# Side-chain swaps in an antibody Fv against an ArnR1-like winged helix protein

The target was an ArnR1-like winged helix-turn-helix domain-containing protein from Thermocladium.

Target sequence: MRDSKKKRSRIEIIADILKYLDNNGCSRPTRMSTALNLSYDKLMDYVKELAAKGMIETNIEGICITSRGLQFLREYIRWSSFAKSFGIDI

Starting Fv, numbered sequentially along each chain: VH: EVKLEESGGGLVQPGGSMKLSCVASGFSALLYGMNWVRQSPEKGLDWVAEIEELAGKLVTHYAESVKGRFTISRDDSKNSVYLQMNNLRPEDTGIYYCTPFSGALDYWGQGTLVTVSA VL: DVVMTQTPLSLPVSLGDQASISCRSSQSLLSSNGNTRLHWFLQKPGQSPKLLIYKVSNRASGVPERFSGSGSGTDFTLKISRVEAEDLGVYFCSQKLVNLQTFGGGTKLEIK

Here is the predicted structure of the unmutated complex.
């Protein structure tokens, strides 16, 4: 029986982070860690990277998605949907 | 060309049940959260339910007015989202849209009319 | 529940006028630099709603620059600098705080 629990790729994790922030607004790392199934340390590594790329920002309200992050998410969904139409999961 | 096609609406008596369907094409409903939103002349737009997958887990949320009566679900193989509506009330009358309803994706179907009347 | 109150309910204008629509929430939406999930939609007659402004002030793709959004906390405003015929219809604000979404009652923009 094939296990449906698979290790997520780096881009899938980035997309999950951005989806969470788009859906929930500015968020605290501890709630994100649980929801995204990431250790706190691993989440914060991604947060540093995404902040450096301007896709998120950190302020008094927590971790927040930016317009640049939303743009990335939109294009990721479009491309992944296109690939899936050929039977390719990304 | 993204398309969302709602169906399954119609006339039903109070206390009855109905199941709405939404078929997505041009994008995968698996990749983002999907919502049911309804509209009536008396109440305007009224969010009903949300289903999304995050980190491999399905998460659902419901408006308080429908909690316990409505169930949102999806079928990944058919790229479809459903709304099972039980114990229907006249207040549930309206046009039901399915939509990702987000800043990243703004697609709405044409809606399906649900009328709950004696 | 977060209640969203729109004013006015009906806004008659002449073409070329500036229009201003208010949306007030019953509790703070915790505004920060566009990450407050306050959105504006336009529904033209016979059509589904379409996104105009997301996260207070960000124009959706293809939305003209004459549309602008502003506000913070509980008070939000949509402005149209010069109303055109294609702008007529019903405007809704919406919010998503955590996993609870609600809409304003709508503002009908119509010709005098």
């Amino acid at each position: 029986m094939r296990d449906s629990k698979k290790k997520r790729s780096r881009i899938e994790i980035i997309a999950d982070i951005l989806k969470y922030l788009d859906n929930n607004g500015c968020s605290r790392p501890t709630r994100m860690s649980t929801a995204l199934n990431l250790s706190y340390d691993k989440l914060m590594d991604y947060v540093k990277e995404l902040a450096a790329k301007g896709m998120i920002e950190t302020n008094i309200e927590g971790i927040c998605i930016t317009s640049r992050g939303l743009q990335f998410l939109r294009e990721y969904i479009r491309w992944s949907s296109f690939a899936k139409s050929f039977g390719i999961d990304i | 060309e993204v398309k969302l096609e709602e169906s399954g609406g119609g006339l039903v008596q109070p206390g009855g049940s109905m199941k709405l369907s939404c078929v997505a094409s041009g994008f995968s409903a698996l990749l983002y959260g999907m919502n049911w939103v309804r509209q009536s002349p008396e109440k305007g737009l009224d969010w009903v339910a949300e289903i999304e997958e995050l980190a491999g887990k399905l998460v659902t949320h419901y408006a308080e007015s429908v909690k316990g009566r409505f169930t949102i679900s999806r079928d990944d193989s058919k790229n479809s989202v459903y709304l099972q509506m039980n114990n229907l009330r006249p207040e549930d009358t309206g046009i039901y849209y399915c939509t990702p309803f987000s800043g990243a994706l703004d697609y709405w179907g044409q809606g399906t009319l649900v009328t709950v009347s004696a | 529940d977060v209640v969203m109150t729109q004013t006015p309910l009906s806004l008659p204008v002449s073409l070329g006028d500036q229009a201003s629509i208010s949306c007030r929430s019953s509790q703070s939406l915790l505004s920060s630099n566009g990450n407050t999930r306050l959105h504006w939609f336009l529904q033209k007659p016979g059509q589904s709603p379409k996104l105009l402004i997301y996260k207070v002030s960000n124009r959706a793709s293809g939305v003209p620059e004459r549309f602008s959004g502003s506000g913070s906390g509980t008070d939000f405003t949509l402005k149209i600098s010069r109303v055109e015929a294609e702008d007529l219809g019903v405007y809704f604000c919406s919010q998503k705080l955590v996993n609870l979404q609600t809409f304003g009652g709508g503002t009908k923009l119509e010709i005098k």

All structures and binding effects described here were predicted by computation, and none was measured.

## 1. VH 56 and VL 30

The first design swapped G to R at position 56 of VH (CDR-H2) and L to S at position 30 of VL (CDR-L1). It scored below the starting Fv, which remained the reference. Neither could be placed reliably on the target, so contacts offered no explanation.

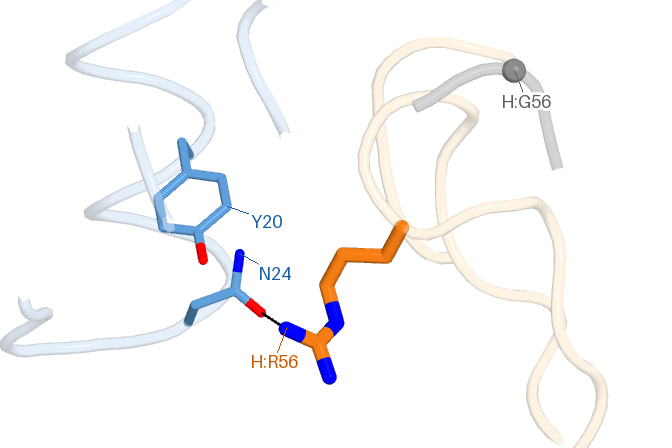
VH G to R at position 56 near target Y20 and N24, with the old binder overlaid on the new pose (old side chain gray, new orange, target residues blue). Throughout, dashed lines are the polar contacts of just the one model drawn; the description keeps to bonds found in a majority of the models.

## 2. VH 28 and VL 37

Swapping S to D at position 28 of VH (CDR-H1) and R to H at position 37 of VL (CDR-L1) left the calculation essentially indifferent. The binding mode stayed uncertain, and neither swap was kept.

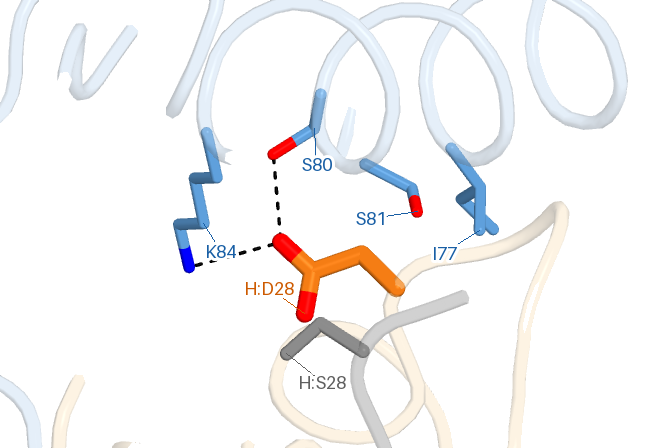
VH S to D at position 28, with target I77, S80, S81 and K84.

## 3. VH 52

A single swap, E to W at position 52 of VH (CDR-H2), was favored by the calculation and became the reference. The Fv now adopted a defined pose, with the tryptophan resting against target N23. A broad ring probably offered that amide a better surface than a carboxylate, which is costly to bury.

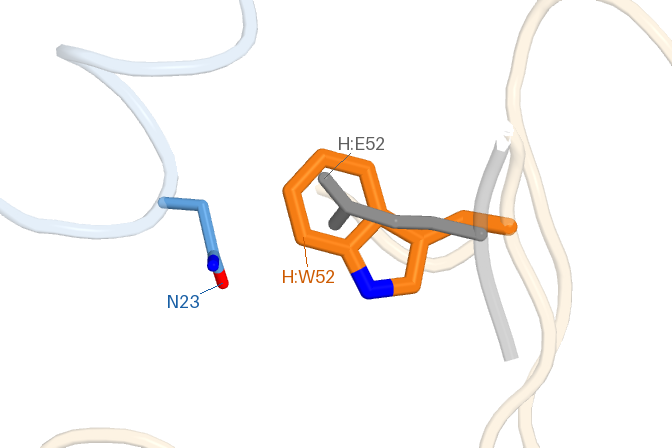
VH E to W at position 52, with target N23.

## 4. VH 54 and 102

With L to D at position 54 (CDR-H2) and S to T at position 102 (CDR-H3), both in VH, the modelled interface deteriorated sharply. VH L54 had nestled among target D16, Y20, A35 and L36, and VH S102 had hydrogen-bonded to target D22. The new design had no dependable pose and was dropped. Aspartate seemed ill suited to a largely nonpolar patch beside another acid, although the added methyl of threonine could also have interfered.

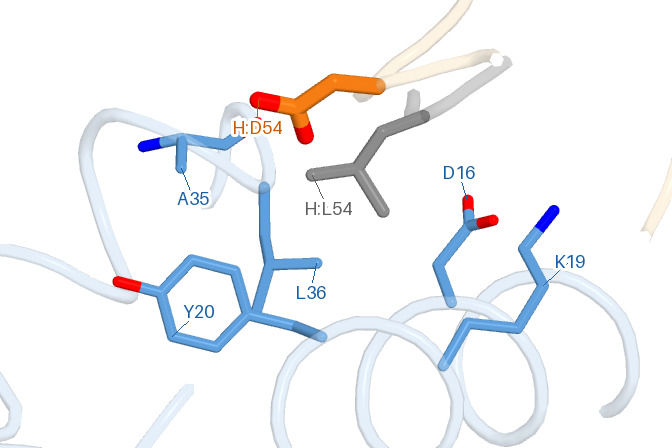
VH L to D at position 54, overlaid on the earlier pose, with target D16, K19, Y20, A35 and L36.

## 5. VH 28 and 103

This design combined S to D at position 28 with G to S at position 103 (CDR-H3), both in VH. The modelled interaction got stronger, and both were carried forward.

VH S28 had offered only a backbone hydrogen bond to target S81. The aspartate lay along the target helix, forming a salt bridge with K84, a hydrogen bond to S80 and a backbone-to-backbone bond with I77. VH S103 bonded to target D22, where glycine had made no lasting contact. Either swap could have supplied the gain. The same aspartate had brought no evident benefit in design 2, with a different partner swap and before the pose had settled.

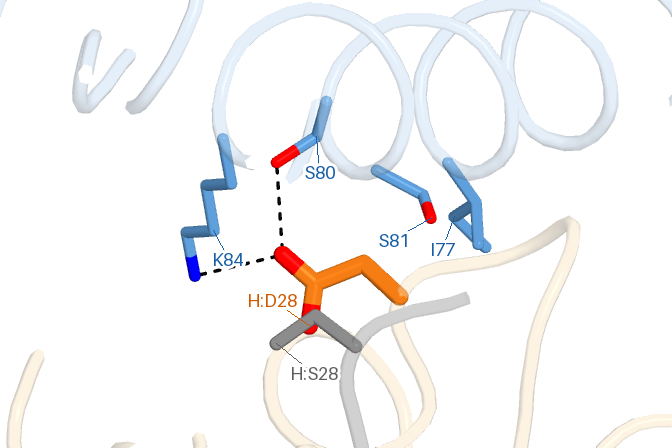
VH S to D at position 28, with target I77, S80, S81 and K84.

## 6. VH 54 and VL 37

The pairing of L to I at position 54 of VH and R to D at position 37 of VL scored level with the reference and was not adopted. Isoleucine retained most of the leucine's contacts, losing target A35. The aspartate gave up the arginine's hold on target N23, including a hydrogen bond to its backbone, while VH A55 gained a backbone bond to target D16. The arginine therefore looked dispensable, unless gains elsewhere had masked its loss.

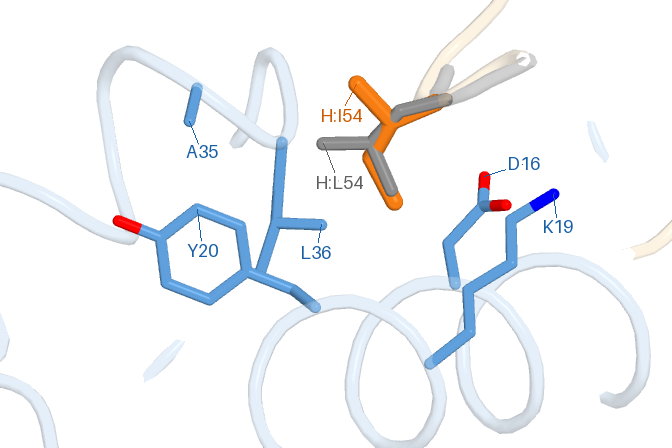
VH L to I at position 54, with target D16, K19, Y20, A35 and L36.

## 7. VH 32 and 55

Two VH swaps, Y to F at position 32 (CDR-H1) and A to N at position 55 (CDR-H2), were strongly disfavored by the calculation. VH Y32 had lain against target K19, L73 and I77 while hydrogen-bonding to D22, and VH A55 had touched target L36. The pose became uncertain, and the reference stood. Losing the tyrosine hydroxyl and putting a larger, polar group beside a leucine were both plausible causes.

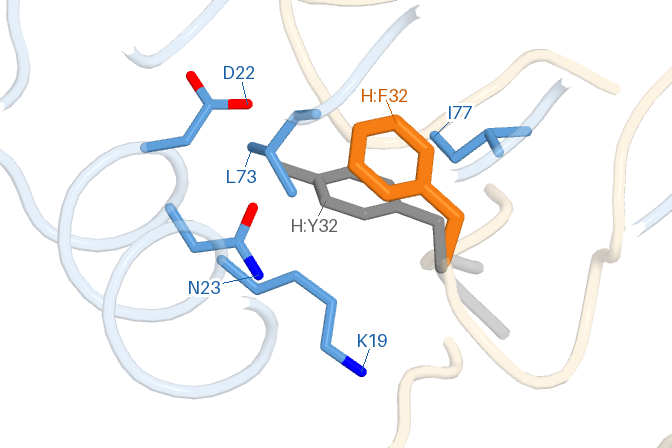
VH Y to F at position 32, with target K19, D22, N23, L73 and I77.

## 8. VL 37

After R to Y at position 37 of VL, the design scored far below the reference and was discarded. The arginine had reached the backbone of target N23, whereas with tyrosine the Fv could not be placed with confidence. Since aspartate had been tolerated in design 6, a bulky, rigid ring was a likelier problem than the missing positive charge.

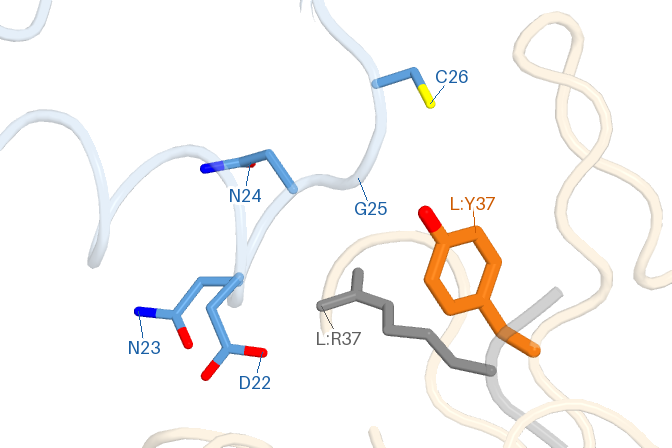
VL R to Y at position 37, overlaid on the earlier pose, with target D22, N23, N24, G25 and C26.

## 9. VH 52 and 101

The swaps were W to Y at position 52 and F to N at position 101 (CDR-H3), both in VH. The modelled interaction got weaker, so neither was retained. Both original rings had leaned on target N23, and the new design lacked a well-defined pose. Reduced aromatic cover around that residue may have been responsible, though the two swaps could not be separated.

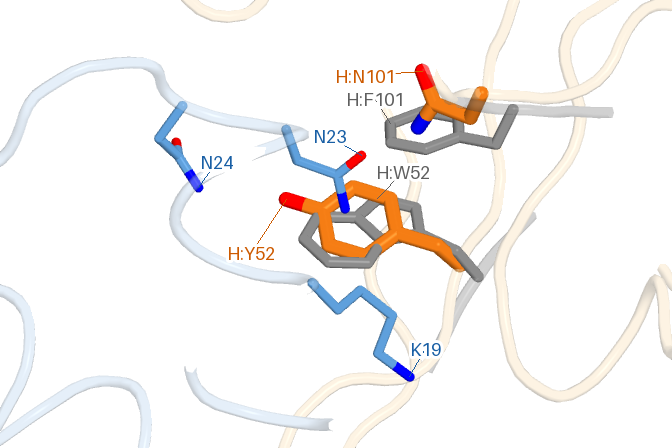
VH W to Y at position 52 and F to N at position 101, with target K19, N23 and N24.

## 10. VH 53

With E to K at position 53 of VH (CDR-H2), the modelled interface improved, giving a new reference. Both residues hydrogen-bonded to target K19 through their own backbone, and nearby VH A55 gained a backbone bond to target D16. The lysine side chain found no steady partner, so its direct contacts did not explain the gain.

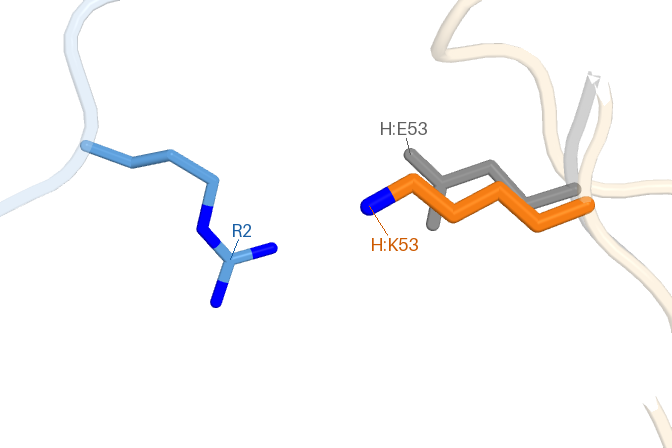
VH E to K at position 53, with target R2.

## 11. VH 32 and VL 37

Introducing Y to R at position 32 of VH and R to K at position 37 of VL was disfavored by the calculation, and the reference was unchanged. VH R32 still touched target I77, but lost the tyrosine's hydrogen bonds to D22 and the K19 backbone, and brought its charge close to target R74. VL K37 bonded to the backbone of target D22 and N23. The lost bonds and likely repulsion made the VH swap the stronger suspect.

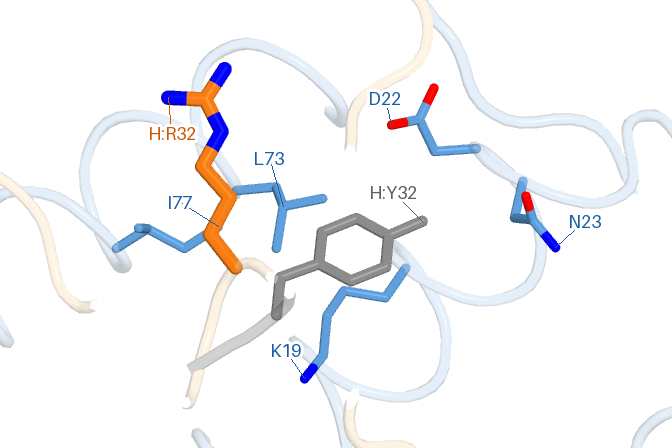
VH Y to R at position 32, with target K19, D22, N23, L73 and I77.

## 12. VL 33

The swap N to S at position 33 of VL (CDR-L1) made the modelled interaction weaker and was set aside. Asparagine had sat against target C26, while serine only grazed C26, N59, E61 and C64. VH Y32 and L54 also lost contacts with target K19, suggesting that the shorter side chain loosened the fit beyond its own loop.

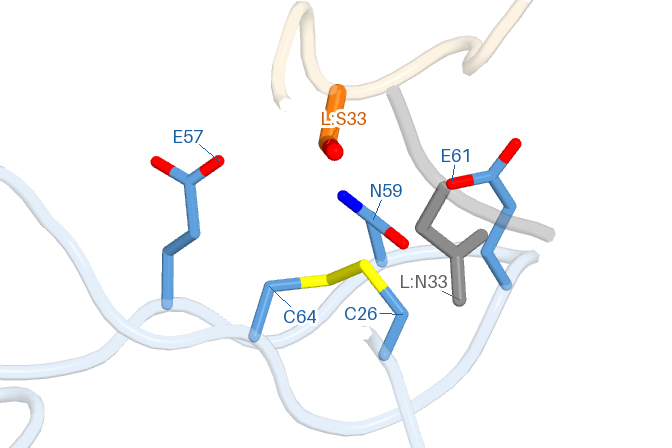
VL N to S at position 33, with the old binder overlaid on the new pose, near target C26, E57, N59, E61 and C64.

## 13. VH 28

When VH carried D to G at position 28, the modelled interface deteriorated, so the aspartate stayed. Glycine made only a backbone hydrogen bond to target S81, in place of the K84 salt bridge and the bonds to S80 and I77. The pose shifted, and new contacts elsewhere did not compensate. The aspartate appeared to anchor CDR-H1 to this helix.

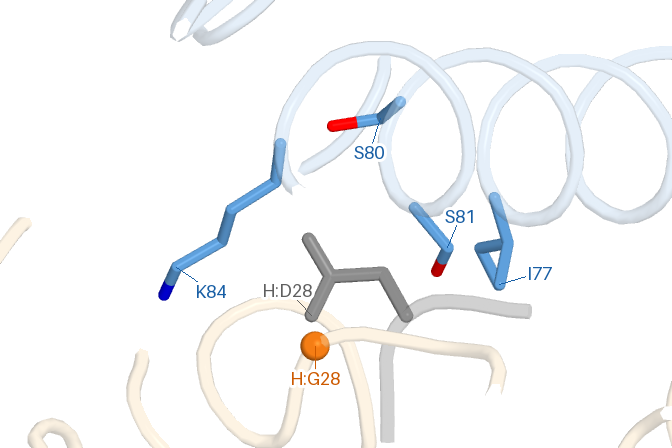
VH D to G at position 28, with target I77, S80, S81 and K84.

## 14. VH 55 and 103

A design with A to H at position 55 and S to N at position 103, both in VH, scored far below the reference and went no further. VH A55 had touched target L36 and made a backbone bond to D16, while VH S103 had bonded to target D22. No reliable pose remained. Both swaps enlarged small residues at the interface, so crowding at either site was a reasonable guess.

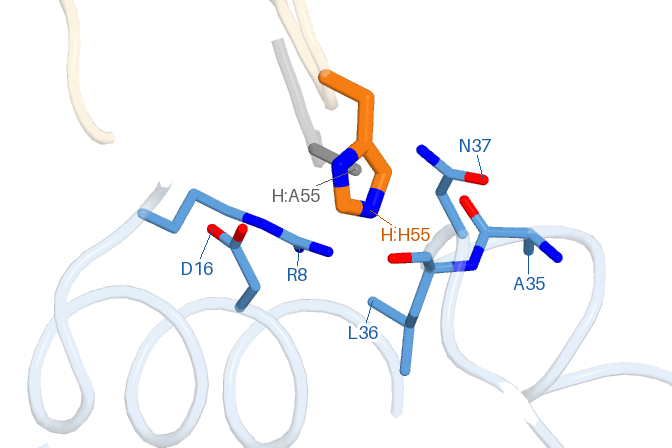
VH A to H at position 55, with target R8, D16, A35, L36 and N37.

## 15. VH 103

The calculation disfavored S to G at position 103 of VH, and serine was retained. Its side-chain and backbone bonds to target D22 gave way to glancing contacts with D22, L70 and R74. This reversal isolated one swap from design 5 and supported a contribution from the serine, perhaps through its hydroxyl or by making the loop less flexible.

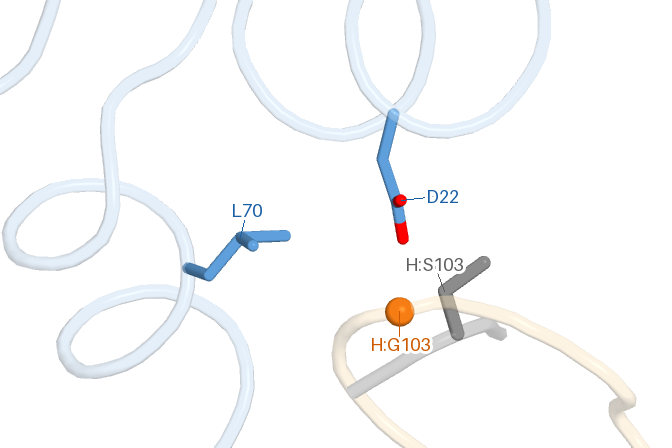
VH S to G at position 103, with target D22 and L70.

## 16. VH 101 and 105

With F to G at position 101 and L to K at position 105, both in CDR-H3 of VH, the modelled interaction got much weaker. Glycine hardly reached target N23, and lysine lost the leucine's packing against target R74 and I77. The pose moved, and VH F27 came away from target I77 and R78. Lost nonpolar surface and a positive charge near target R74 could each have contributed. Neither swap was kept.

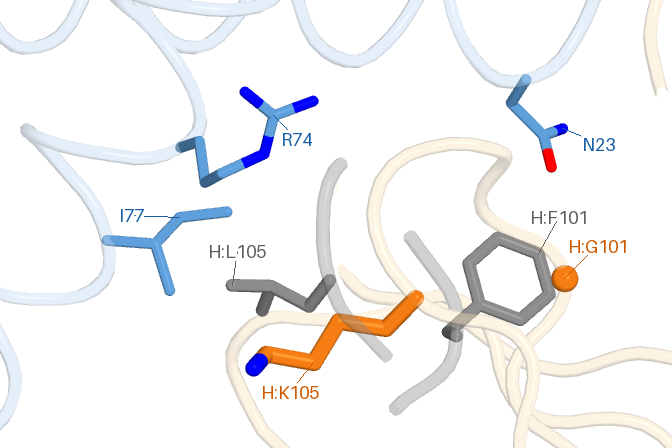
VH L to K at position 105 and F to G at position 101, with target N23, R74 and I77.

## 17. VH 56 and VL 37

Combining G to R at position 56 of VH with R to Q at position 37 of VL scored above the reference, and both were adopted. Glycine had made no persistent contact. VH R56 formed a salt bridge with target E12, bonded to the K6 backbone and lay against R8. VL Q37 preserved the hydrogen bond to the target N23 backbone without a charge, while VH S103 lost its side-chain bond to target D22.

The arginine's added reach was a plausible source of the gain, but it was not isolated. In design 1 it had accompanied a different VL swap in an Fv with no settled pose, so its value may have depended on context.

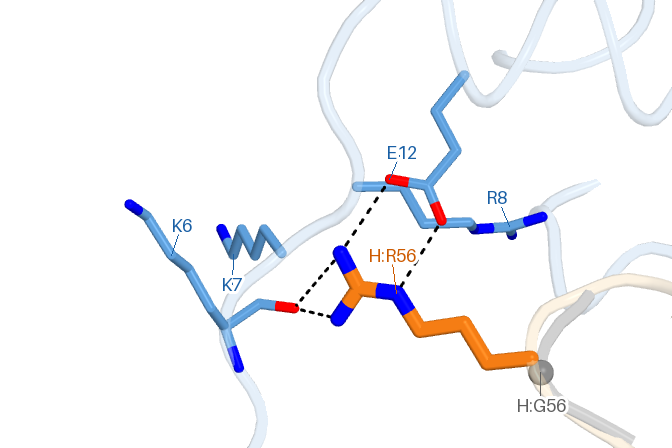
VH G to R at position 56, with target K6, K7, R8 and E12.

## What the predictions favored against this target

Design 17 was the best overall, scoring far above the start with a confidently predicted interface. It carried D28, W52, K53, R56 and S103 in VH, and Q37 in VL.

Final Fv: VH: EVKLEESGGGLVQPGGSMKLSCVASGFDALLYGMNWVRQSPEKGLDWVAEIWKLARKLVTHYAESVKGRFTISRDDSKNSVYLQMNNLRPEDTGIYYCTPFSSALDYWGQGTLVTVSA VL: DVVMTQTPLSLPVSLGDQASISCRSSQSLLSSNGNTQLHWFLQKPGQSPKLLIYKVSNRASGVPERFSGSGSGTDFTLKISRVEAEDLGVYFCSQKLVNLQTFGGGTKLEIK

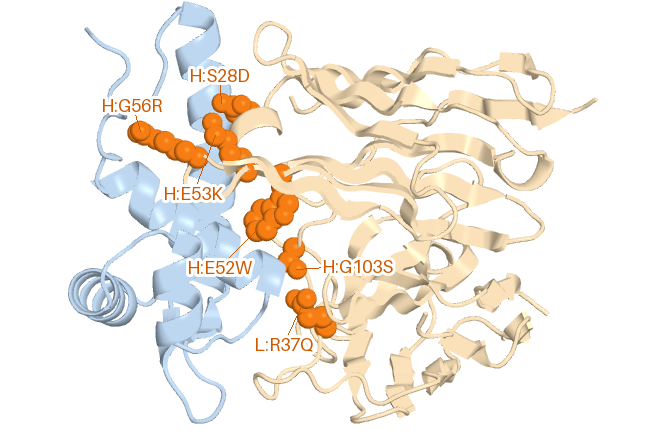
The final complex, with the target pale blue, the binder pale orange and side chains that differ from the start as orange spheres.

VH carried most of the modelled interface. Along the target helix spanning D16 to N23, the predictions favored a large aromatic at VH 52 against K19 and N23, and an aliphatic residue at VH 54 against Y20 and L36. Target D22 was met by the hydroxyls of VH Y32 and S102. Along the helix spanning L70 to K84, they favored an acid at VH 28 for S80 and K84, with nonpolar VH F27, A104 and L105 covering the stretch from L70 to R78.

Single swaps also supported lysine over glutamate at VH 53, serine over glycine at VH 103, and asparagine over serine at VL 33. Arginine at VH 56, reaching target E12, and glutamine at VL 37, reaching the target N23 backbone, were favored as a pair.

The clearest swap to avoid was tyrosine at VL 37. Paired swaps argued more tentatively against an acid at VH 54, larger residues at VH 55, 102 or 103, loss of the VH Y32 hydroxyl or the VH F101 ring, and positive charges near target R74.